The target was a heavy metal transport/detoxification protein from Betaproteobacteria.

Target sequence: MEHTFQVHGMTCGHCEMAIKKAVLRLDTQAQVQIDRSHDTVVVQTEQARETVAHVIAEEGYVVA

Starting nanobody, numbered sequentially along the chain: QVQLVESGGGLVQAGGSLRLSCAASGSDSGLMNRGWYRQAPGKQRDFLAVIFRKGSQVYADSVKGRFTISRDNAKNTAYLQMNSLKVEDTAVYYCAAWSAYDYSYDYWGQGTQVTVSS

A model of the two together, with the target as the first chain:
């Protein structure tokens, strides 16, 4: 499944690593693509959209 | 350095229950997120549950409703209550801990075997 998120607050380079690690902790086979210029995170995973949104939000980002 | 020690694994009949424990020691280990994972032979390590430092919990869909993560901060210990066990739950179960601030490294226990017989 593919989930697309609007993620605000990704203002630095290590933000991508933090989000990728948070998602990979849920699913080691997840694919994560991050476009900070458009505030977009795309995740391919079998995990539910709400689950992924929760772990990204726990990193301190606003997730829509 | 943080050390994690799992306990509570063993043999259990399908439909049964088991509670795993993960005692942590080391500096700042009480401030970390705590997670449970499992690995069956020939498979990747699978996420099961996390309890975040601030108390929120997340579960994999495959175990939601059957497994419950909790923590006792006074004992610096995380737990995984496993109910309605199935043969498919047979695996080595690992606990993990990682910083709420810096995700440069994660800490892992050595694992405890859980075997569910039919």
């Amino acid at each position: 499944m593919e989930h697309t998120f609007q993620v605000h607050g990704m203002t630095c380079g290590h933000c991508e690593m933090a989000i990728k690690k948070a998602v990979l902790r849920l699913d080691t086979q997840a694919q994560v693509q991050i476009d900070r210029s458009h505030d977009t995170v795309v995740v391919q995973t079998e995990q539910a959209r709400e689950t992924v949104a929760h772990v990204i939000a726990e990193e301190g980002y606003v997730v829509a | 350095q943080v050390q994690l020690v799992e306990s509570g694994g063993g043999l259990v009949q399908a439909g049964g229950s088991l509670r795993l424990s993960c005692a942590a020691s080391g500096s700042d280990s009480g401030l970390m997120n705590r997670g449970w994972y499992r690995q069956a032979p020939g498979k990747q390590r699978d996420f099961l549950a996390v309890i975040f430092r601030k108390g929120s919990q997340v579960y994999a869909d495959s175990v939601k409703g059957r497994f419950t993560i909790s923590r006792d901060n006074a004992k610096n210990t995380a737990y995984l209550q496993m109910n309605s066990l199935k043969v498919e739950d047979t695996a080595v179960y690992y606990c993990a801990a990682w910083s709420a601030y810096d995700y440069s490294y994660d800490y892992w226990g050595q694992g405890t075997q859980v075997t569910v017989s039919s």

Nothing here was measured: all structures and binding effects are computed predictions.

## Design 1: F52M+W98I

F52M+W98I appeared highly detrimental to predicted binding. In the starting nanobody, F52 in CDR2 rested against the target's V55 and E58, and W98 in CDR3 lay against its R25. The variant had no reliable pose. Losing both aromatic faces may have removed too much packing, and the starting sequence remained the template.

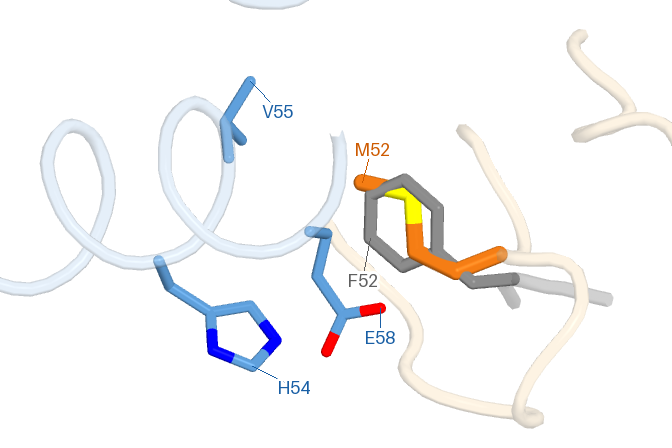
F52M near target H54, V55 and E58, with the old side chain gray, the new one orange and target residues blue. The close-ups each come from a single predicted structure, whose polar contacts are dashed; a bond that most other predictions lack is treated as absent in the text.

## Design 2: Q57M+Y59S

The Q57M+Y59S variant showed essentially unchanged predicted binding. Before and after, these CDR2 positions only grazed the target, 57 at H54 and 59 at T51, which probably explains the tolerance. Neither swap was kept.

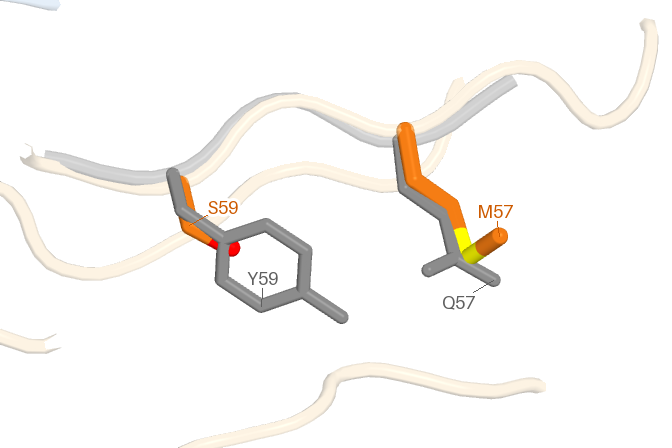
Q57M+Y59S, with no target residue close enough to draw.

## Design 3: F52W+D106Y

F52W+D106Y was predicted to be very unfavorable for binding. It enlarged the ring facing target V55 and E58 and removed the CDR3 aspartate that formed a salt bridge with target R25. No dependable pose emerged, so crowding and lost charge pairing were both possible causes. The template stayed.

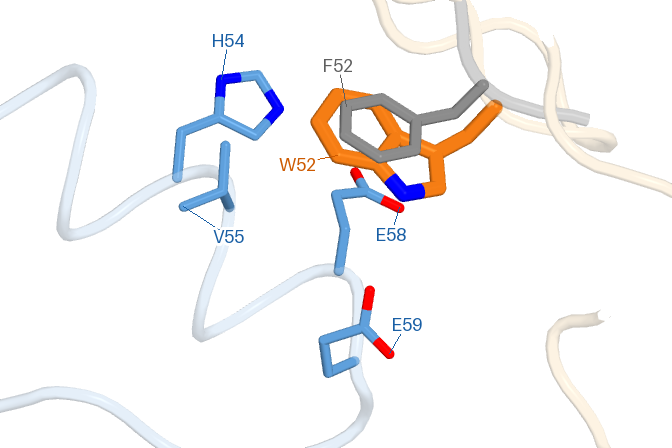
F52W beside target H54, V55, E58 and E59.

## Design 4: Y105F

Here Y105F kept predicted binding about steady. Y105 in CDR3 had only brushed target K21, and phenylalanine made no consistent contact. The hydroxyl seemed to contribute little, and the swap was not adopted.

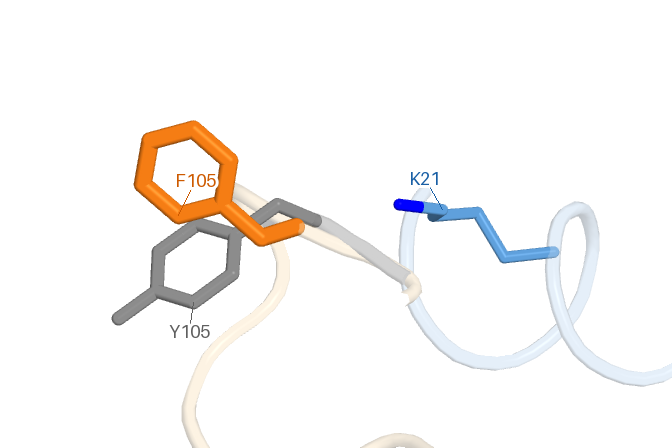
Y105F near target K21.

## Design 5: V58S+Y103D

Computationally, the binder carrying V58S+Y103D bound better than the template. In CDR2, valine's packing against target T51 and H54 gave way to a serine hydrogen bond with H54, and the binder's F52 also settled against that histidine.

In CDR3, D103 gave up the tyrosine's contact with target A18, kept the backbone hydrogen bond to K21 and formed a salt bridge with R25, though it sat near the like-charged E59. Either new polar pairing could have driven the gain. This became the template.

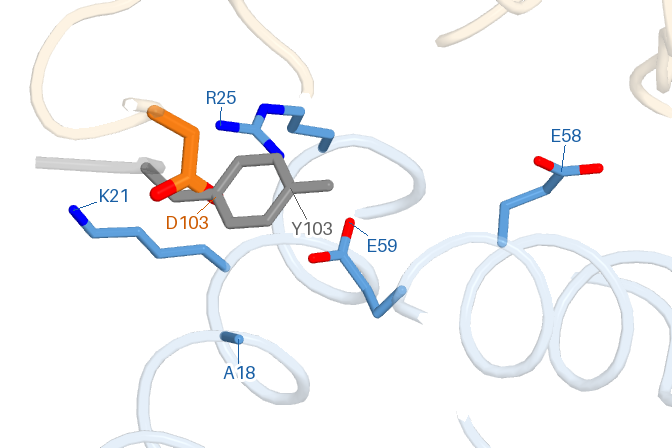
Y103D among target A18, K21, R25, E58 and E59.

## Design 6: Y101G

With Y101G, predicted affinity rose relative to the template. The CDR3 tyrosine had no stable target contact, whereas glycine's backbone hydrogen-bonded to target E59. Next door, the binder's D102 gained a hydrogen bond to target H14 and packing against H14 and M17.

Hydrogen bonds from binder Q44 to target Q29 and from the D103 backbone to target K21 were lost. Glycine allows backbone angles that other residues resist, so it plausibly let the loop sit more closely. The swap was carried forward.

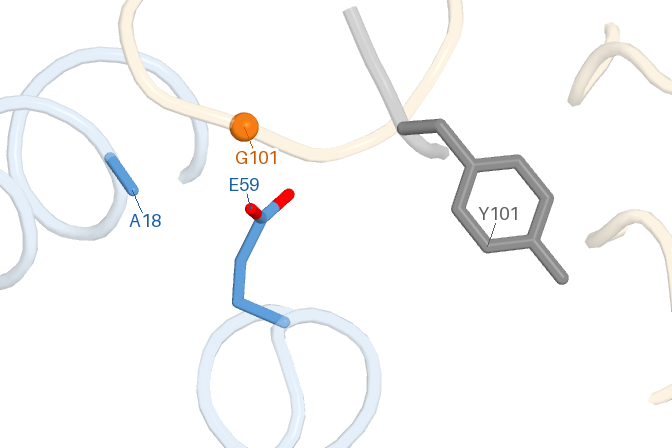
Y101G near target A18 and E59, with the old binder overlaid on the new pose.

## Design 7: A100R+D102Y

A100R+D102Y appeared beneficial to binding in the prediction. A100 in CDR3 had scarcely reached target E58 and E59, while arginine packed against E59, a good charge match although no salt bridge was seen.

Y102 lost the aspartate's hydrogen bond to target H14 but retained the packing on H14, M17 and A18 and the backbone bond to K21. A ring may cover that partly nonpolar patch better, though neither swap was tested alone. Both entered the template.

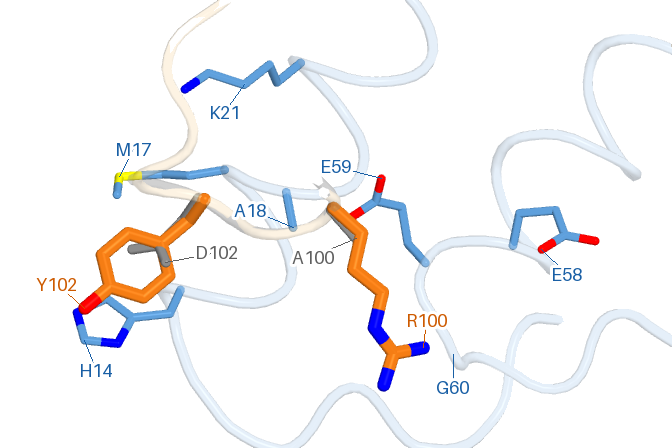
A100R+D102Y with target H14, M17, A18, K21, E58 and E59.

## Design 8: G101H+D106W

The G101H+D106W variant showed sharply reduced predicted binding. In the template, G101 bonded to target E59 through its backbone, and D106 both lay against and salt-bridged target R25. With bulky rings at both positions, no trustworthy pose was found. Either could have disturbed CDR3, and both were dropped.

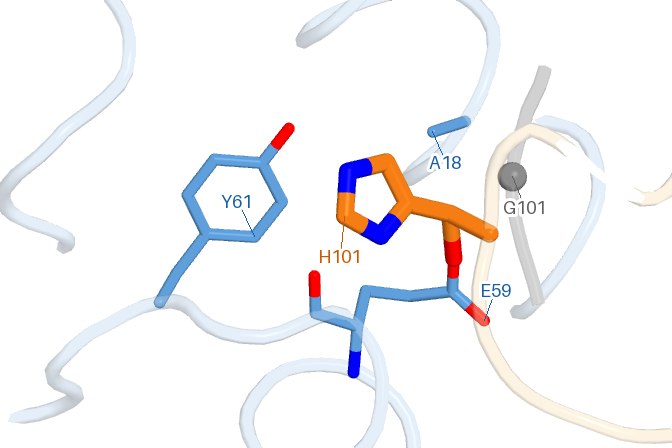
G101H near target A18, E59 and Y61.

## Design 9: Y59F

Y59F was roughly neutral for predicted binding. Like the tyrosine, phenylalanine only skimmed target T51, so the hydroxyl at this edge of CDR2 seemed dispensable. The template was unchanged.

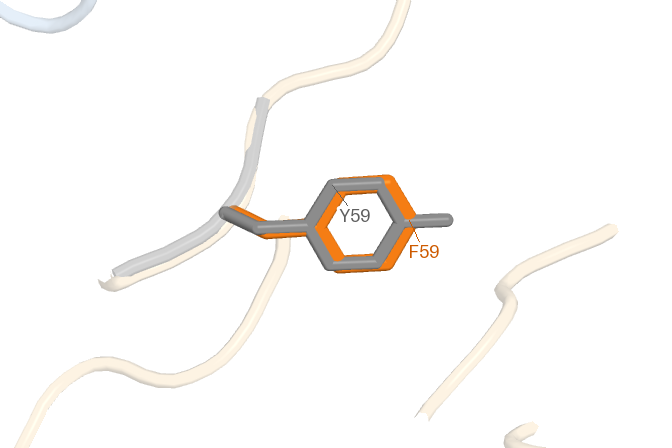
Y59F, with no target residue near enough to show.

## Design 10: S58N+D106N

Here S58N+D106N lowered predicted binding greatly. N58 kept a hydrogen bond to target H54 and added packing against T51 and H54. N106 still hydrogen-bonded to target R25, but the salt bridge and packing were gone. Asparagine is close to aspartate in size, making the missing charge a reasonable suspect, though the pair could not establish that. Neither was kept.

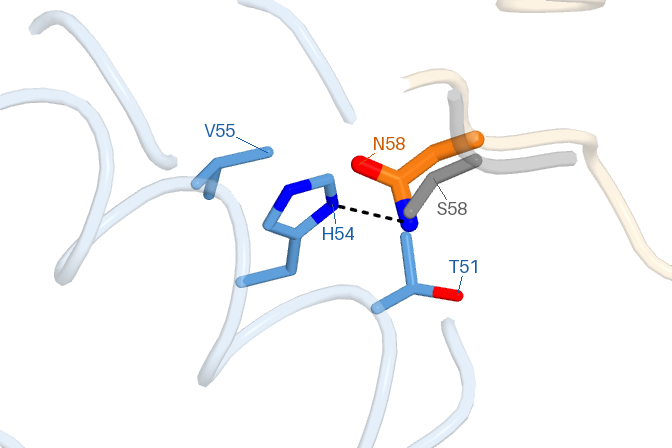
S58N beside target T51, H54 and V55.

## Design 11: Y102T

Computationally, the Y102T binder bound less well than the template. Threonine still contacted target H14, M17 and A18, but the backbone hydrogen bond to K21 disappeared. The short, branched side chain probably covered less of the helix and shifted the loop. Tyrosine stayed.

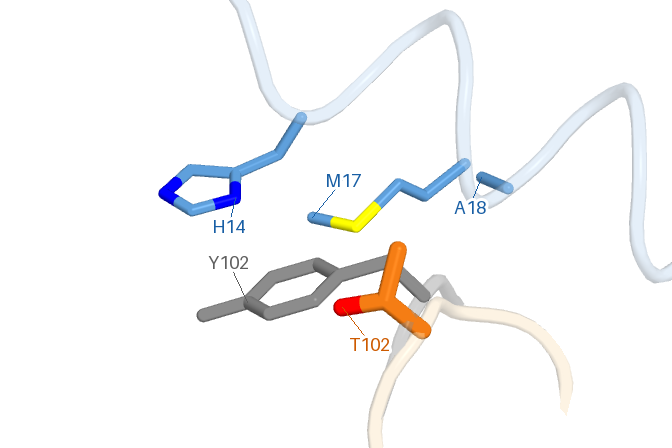
Y102T against target H14, M17 and A18.

## Design 12: R100H+Y102L

For R100H+Y102L, predicted affinity fell below the template's. H100 made only glancing contact with target E58 and E59, where arginine had packed against E59. L102 held on to target H14 but lost M17, A18 and the backbone bond to K21. The binder's framework Y37 also stopped packing against target R25. This broad loosening probably explained the decline, and the pair was discarded.

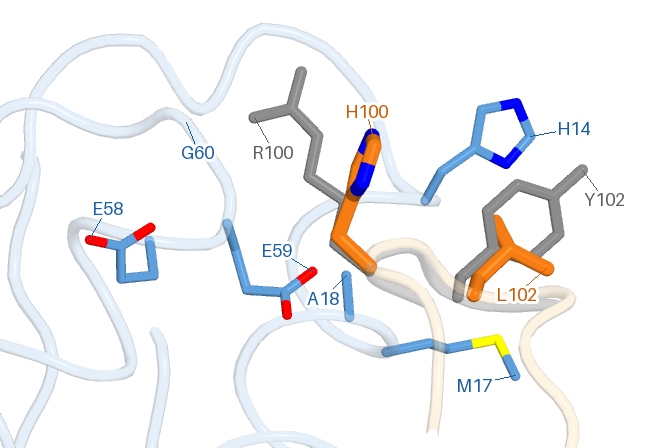
R100H+Y102L with target H14, M17, A18, E58 and E59.

## Design 13: S58A+G101N

S58A+G101N appeared detrimental to modelled binding. Alanine could not make serine's hydrogen bond to target H54, and N101 lost glycine's backbone bond to target E59, leaving only faint contact with K21 and E59.

Elsewhere, binder F52 came off target H54 and binder S104 lost its hydrogen bond to target R25. A new backbone bond from binder Q57 to H54 apparently did not compensate. With both loops affected, the cause was unresolved, and the template stayed.

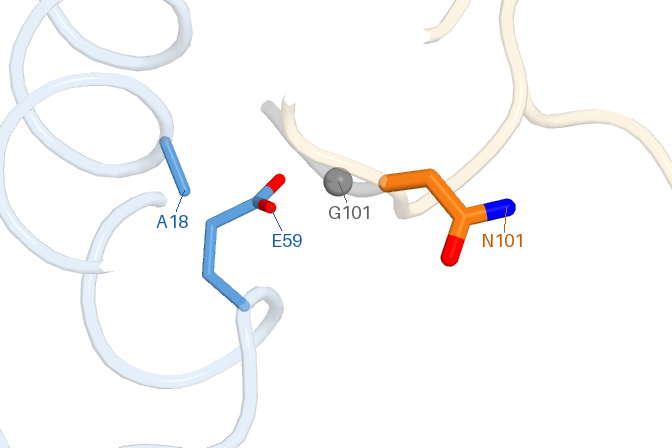
G101N near target A18 and E59.

## Design 14: Y59H+S99K

The Y59H+S99K variant showed about the same predicted binding as the template. Position 59 remained at the fringe of target T51, and position 99 in CDR3 at the fringe of R25. Lysine might have repelled that arginine, but presumably the contact was too slight to matter. Neither swap was retained.

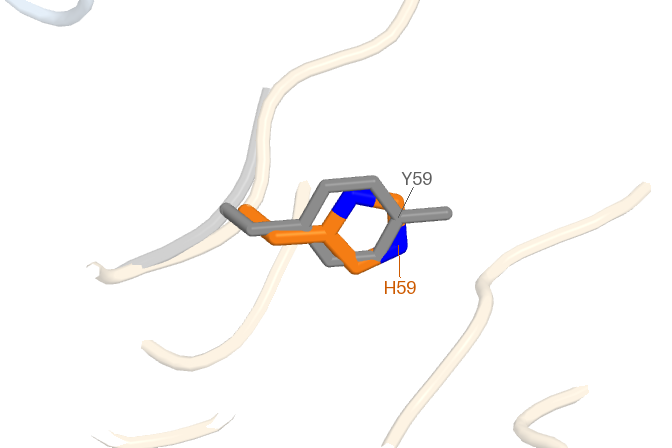
Y59H, with no target residue within drawing range.

## Design 15: S56G+Y102R

S56G+Y102R was unfavorable for predicted binding. Glycine removed the CDR2 serine's hydrogen bonds to target H54 and E58, although binder Q57 gained a backbone bond to H54. R102 preserved the tyrosine's contacts with target H14, M17, A18 and K21 and added a hydrogen bond to H14. The contacts pointed toward the lost serine, but arginine near the positive K21 could also have been costly. Both were dropped.

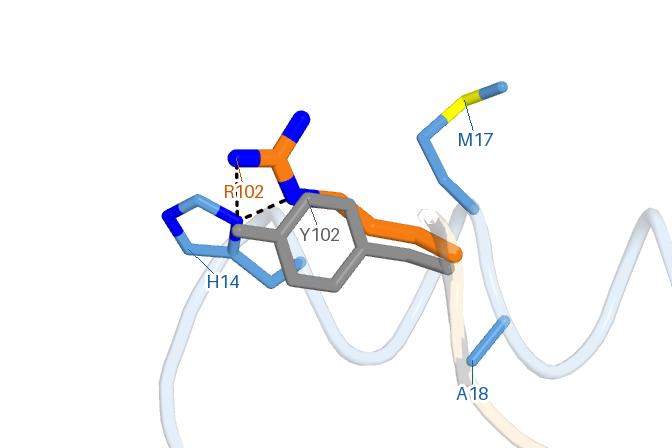
Y102R against target H14, M17 and A18.

## Design 16: Q57I

Here Q57I left predicted binding about where it was. Isoleucine, like glutamine, hardly reached target H54, so a more hydrophobic side chain seemed to have little to bury. Q57 stayed.

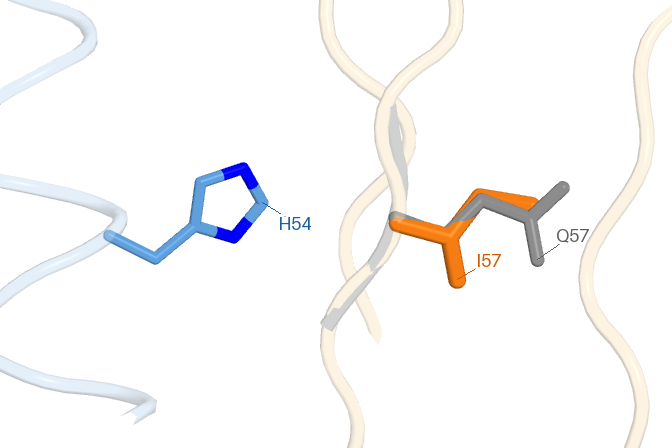
Q57I near target H54.

## Design 17: S58N

Computationally, the binder carrying S58N alone bound less well than the template, and it was not kept. Asparagine retained the hydrogen bond to target H54 and added packing with T51 and H54, so the contacts did not explain the loss. The drop was smaller than in design 10, made on the same template, suggesting that D106N had added a penalty of its own there.

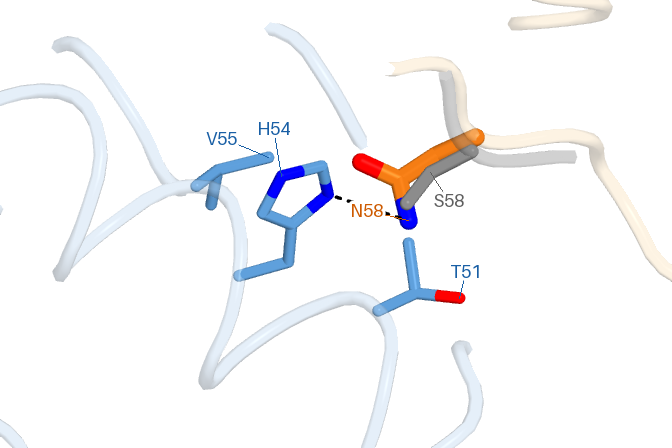
S58N with target T51, H54 and V55.

## Design 18: F52W

With F52W alone, predicted affinity was lower than the template's. Tryptophan packed against target H54, V55 and E58 just as phenylalanine had. However, hydrogen bonds vanished between binder S56 and target E58, binder S58 and target H54, and the Y102 backbone and target K21. The larger ring probably nudged the binder out of position, and F52 stayed.

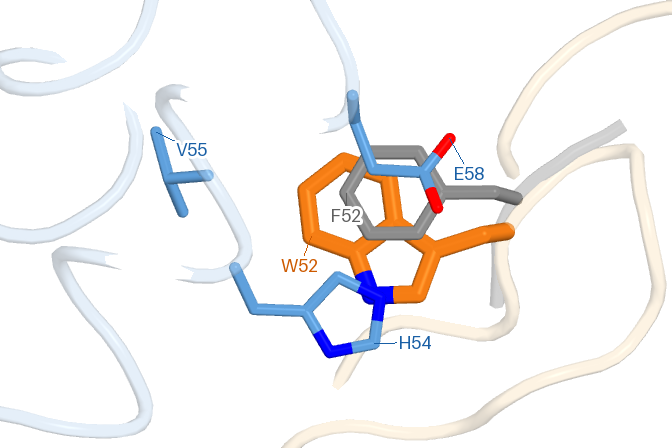
F52W against target H54, V55 and E58.

## What this target wants from a binder

The best overall was design 7, carrying V58S+A100R+Y101G+D102Y+Y103D. It had a confidently modelled interface and was predicted to bind far better than the starting nanobody.

Final sequence: QVQLVESGGGLVQAGGSLRLSCAASGSDSGLMNRGWYRQAPGKQRDFLAVIFRKGSQSYADSVKGRFTISRDNAKNTAYLQMNSLKVEDTAVYYCAAWSRGYDSYDYWGQGTQVTVSS

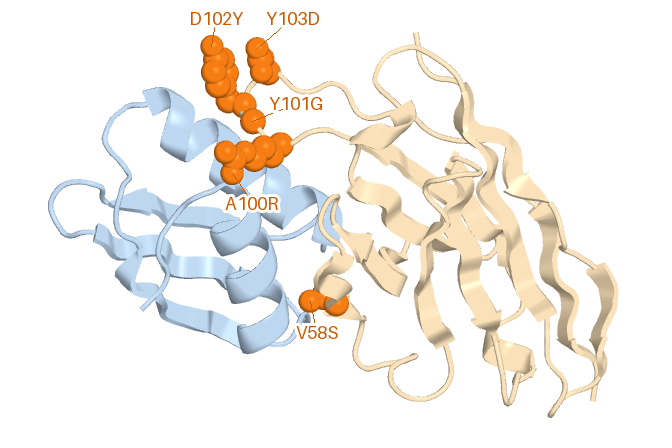
The final complex, with the target pale blue, the binder pale orange and side chains that differ from the start as orange spheres.

The predictions favor a binder that surrounds target R25. Binder Y37 and W98 packed against it, Y37 bonded to its backbone, S104 supplied a hydrogen bond and D106 a salt bridge. Every design replacing D106 fared far worse, always alongside another swap, so an acidic residue there is the safer choice. Nearby, framework F47 and Q44 rested on target L26 and Q29, though neither was varied.

Against target H54, V55 and E58, the predictions favor phenylalanine at binder position 52 and small hydrogen-bonding serines at 56 and 58. In CDR3 they favor glycine at 101, with its backbone bonded to target E59, and tyrosine at 102, covering H14, M17 and A18 and bonding to K21 through its backbone. R100 suited the acidic E59, but both it and D103 arrived in paired swaps, and D103 was not among the final interface contacts.

The models argue against extra bulk at binder positions 52, 58 and 101, smaller replacements for Y102, and loss of the charge at 106. Positions 57, 59, 99 and 105 tolerated the swaps tried but offered no predicted gain.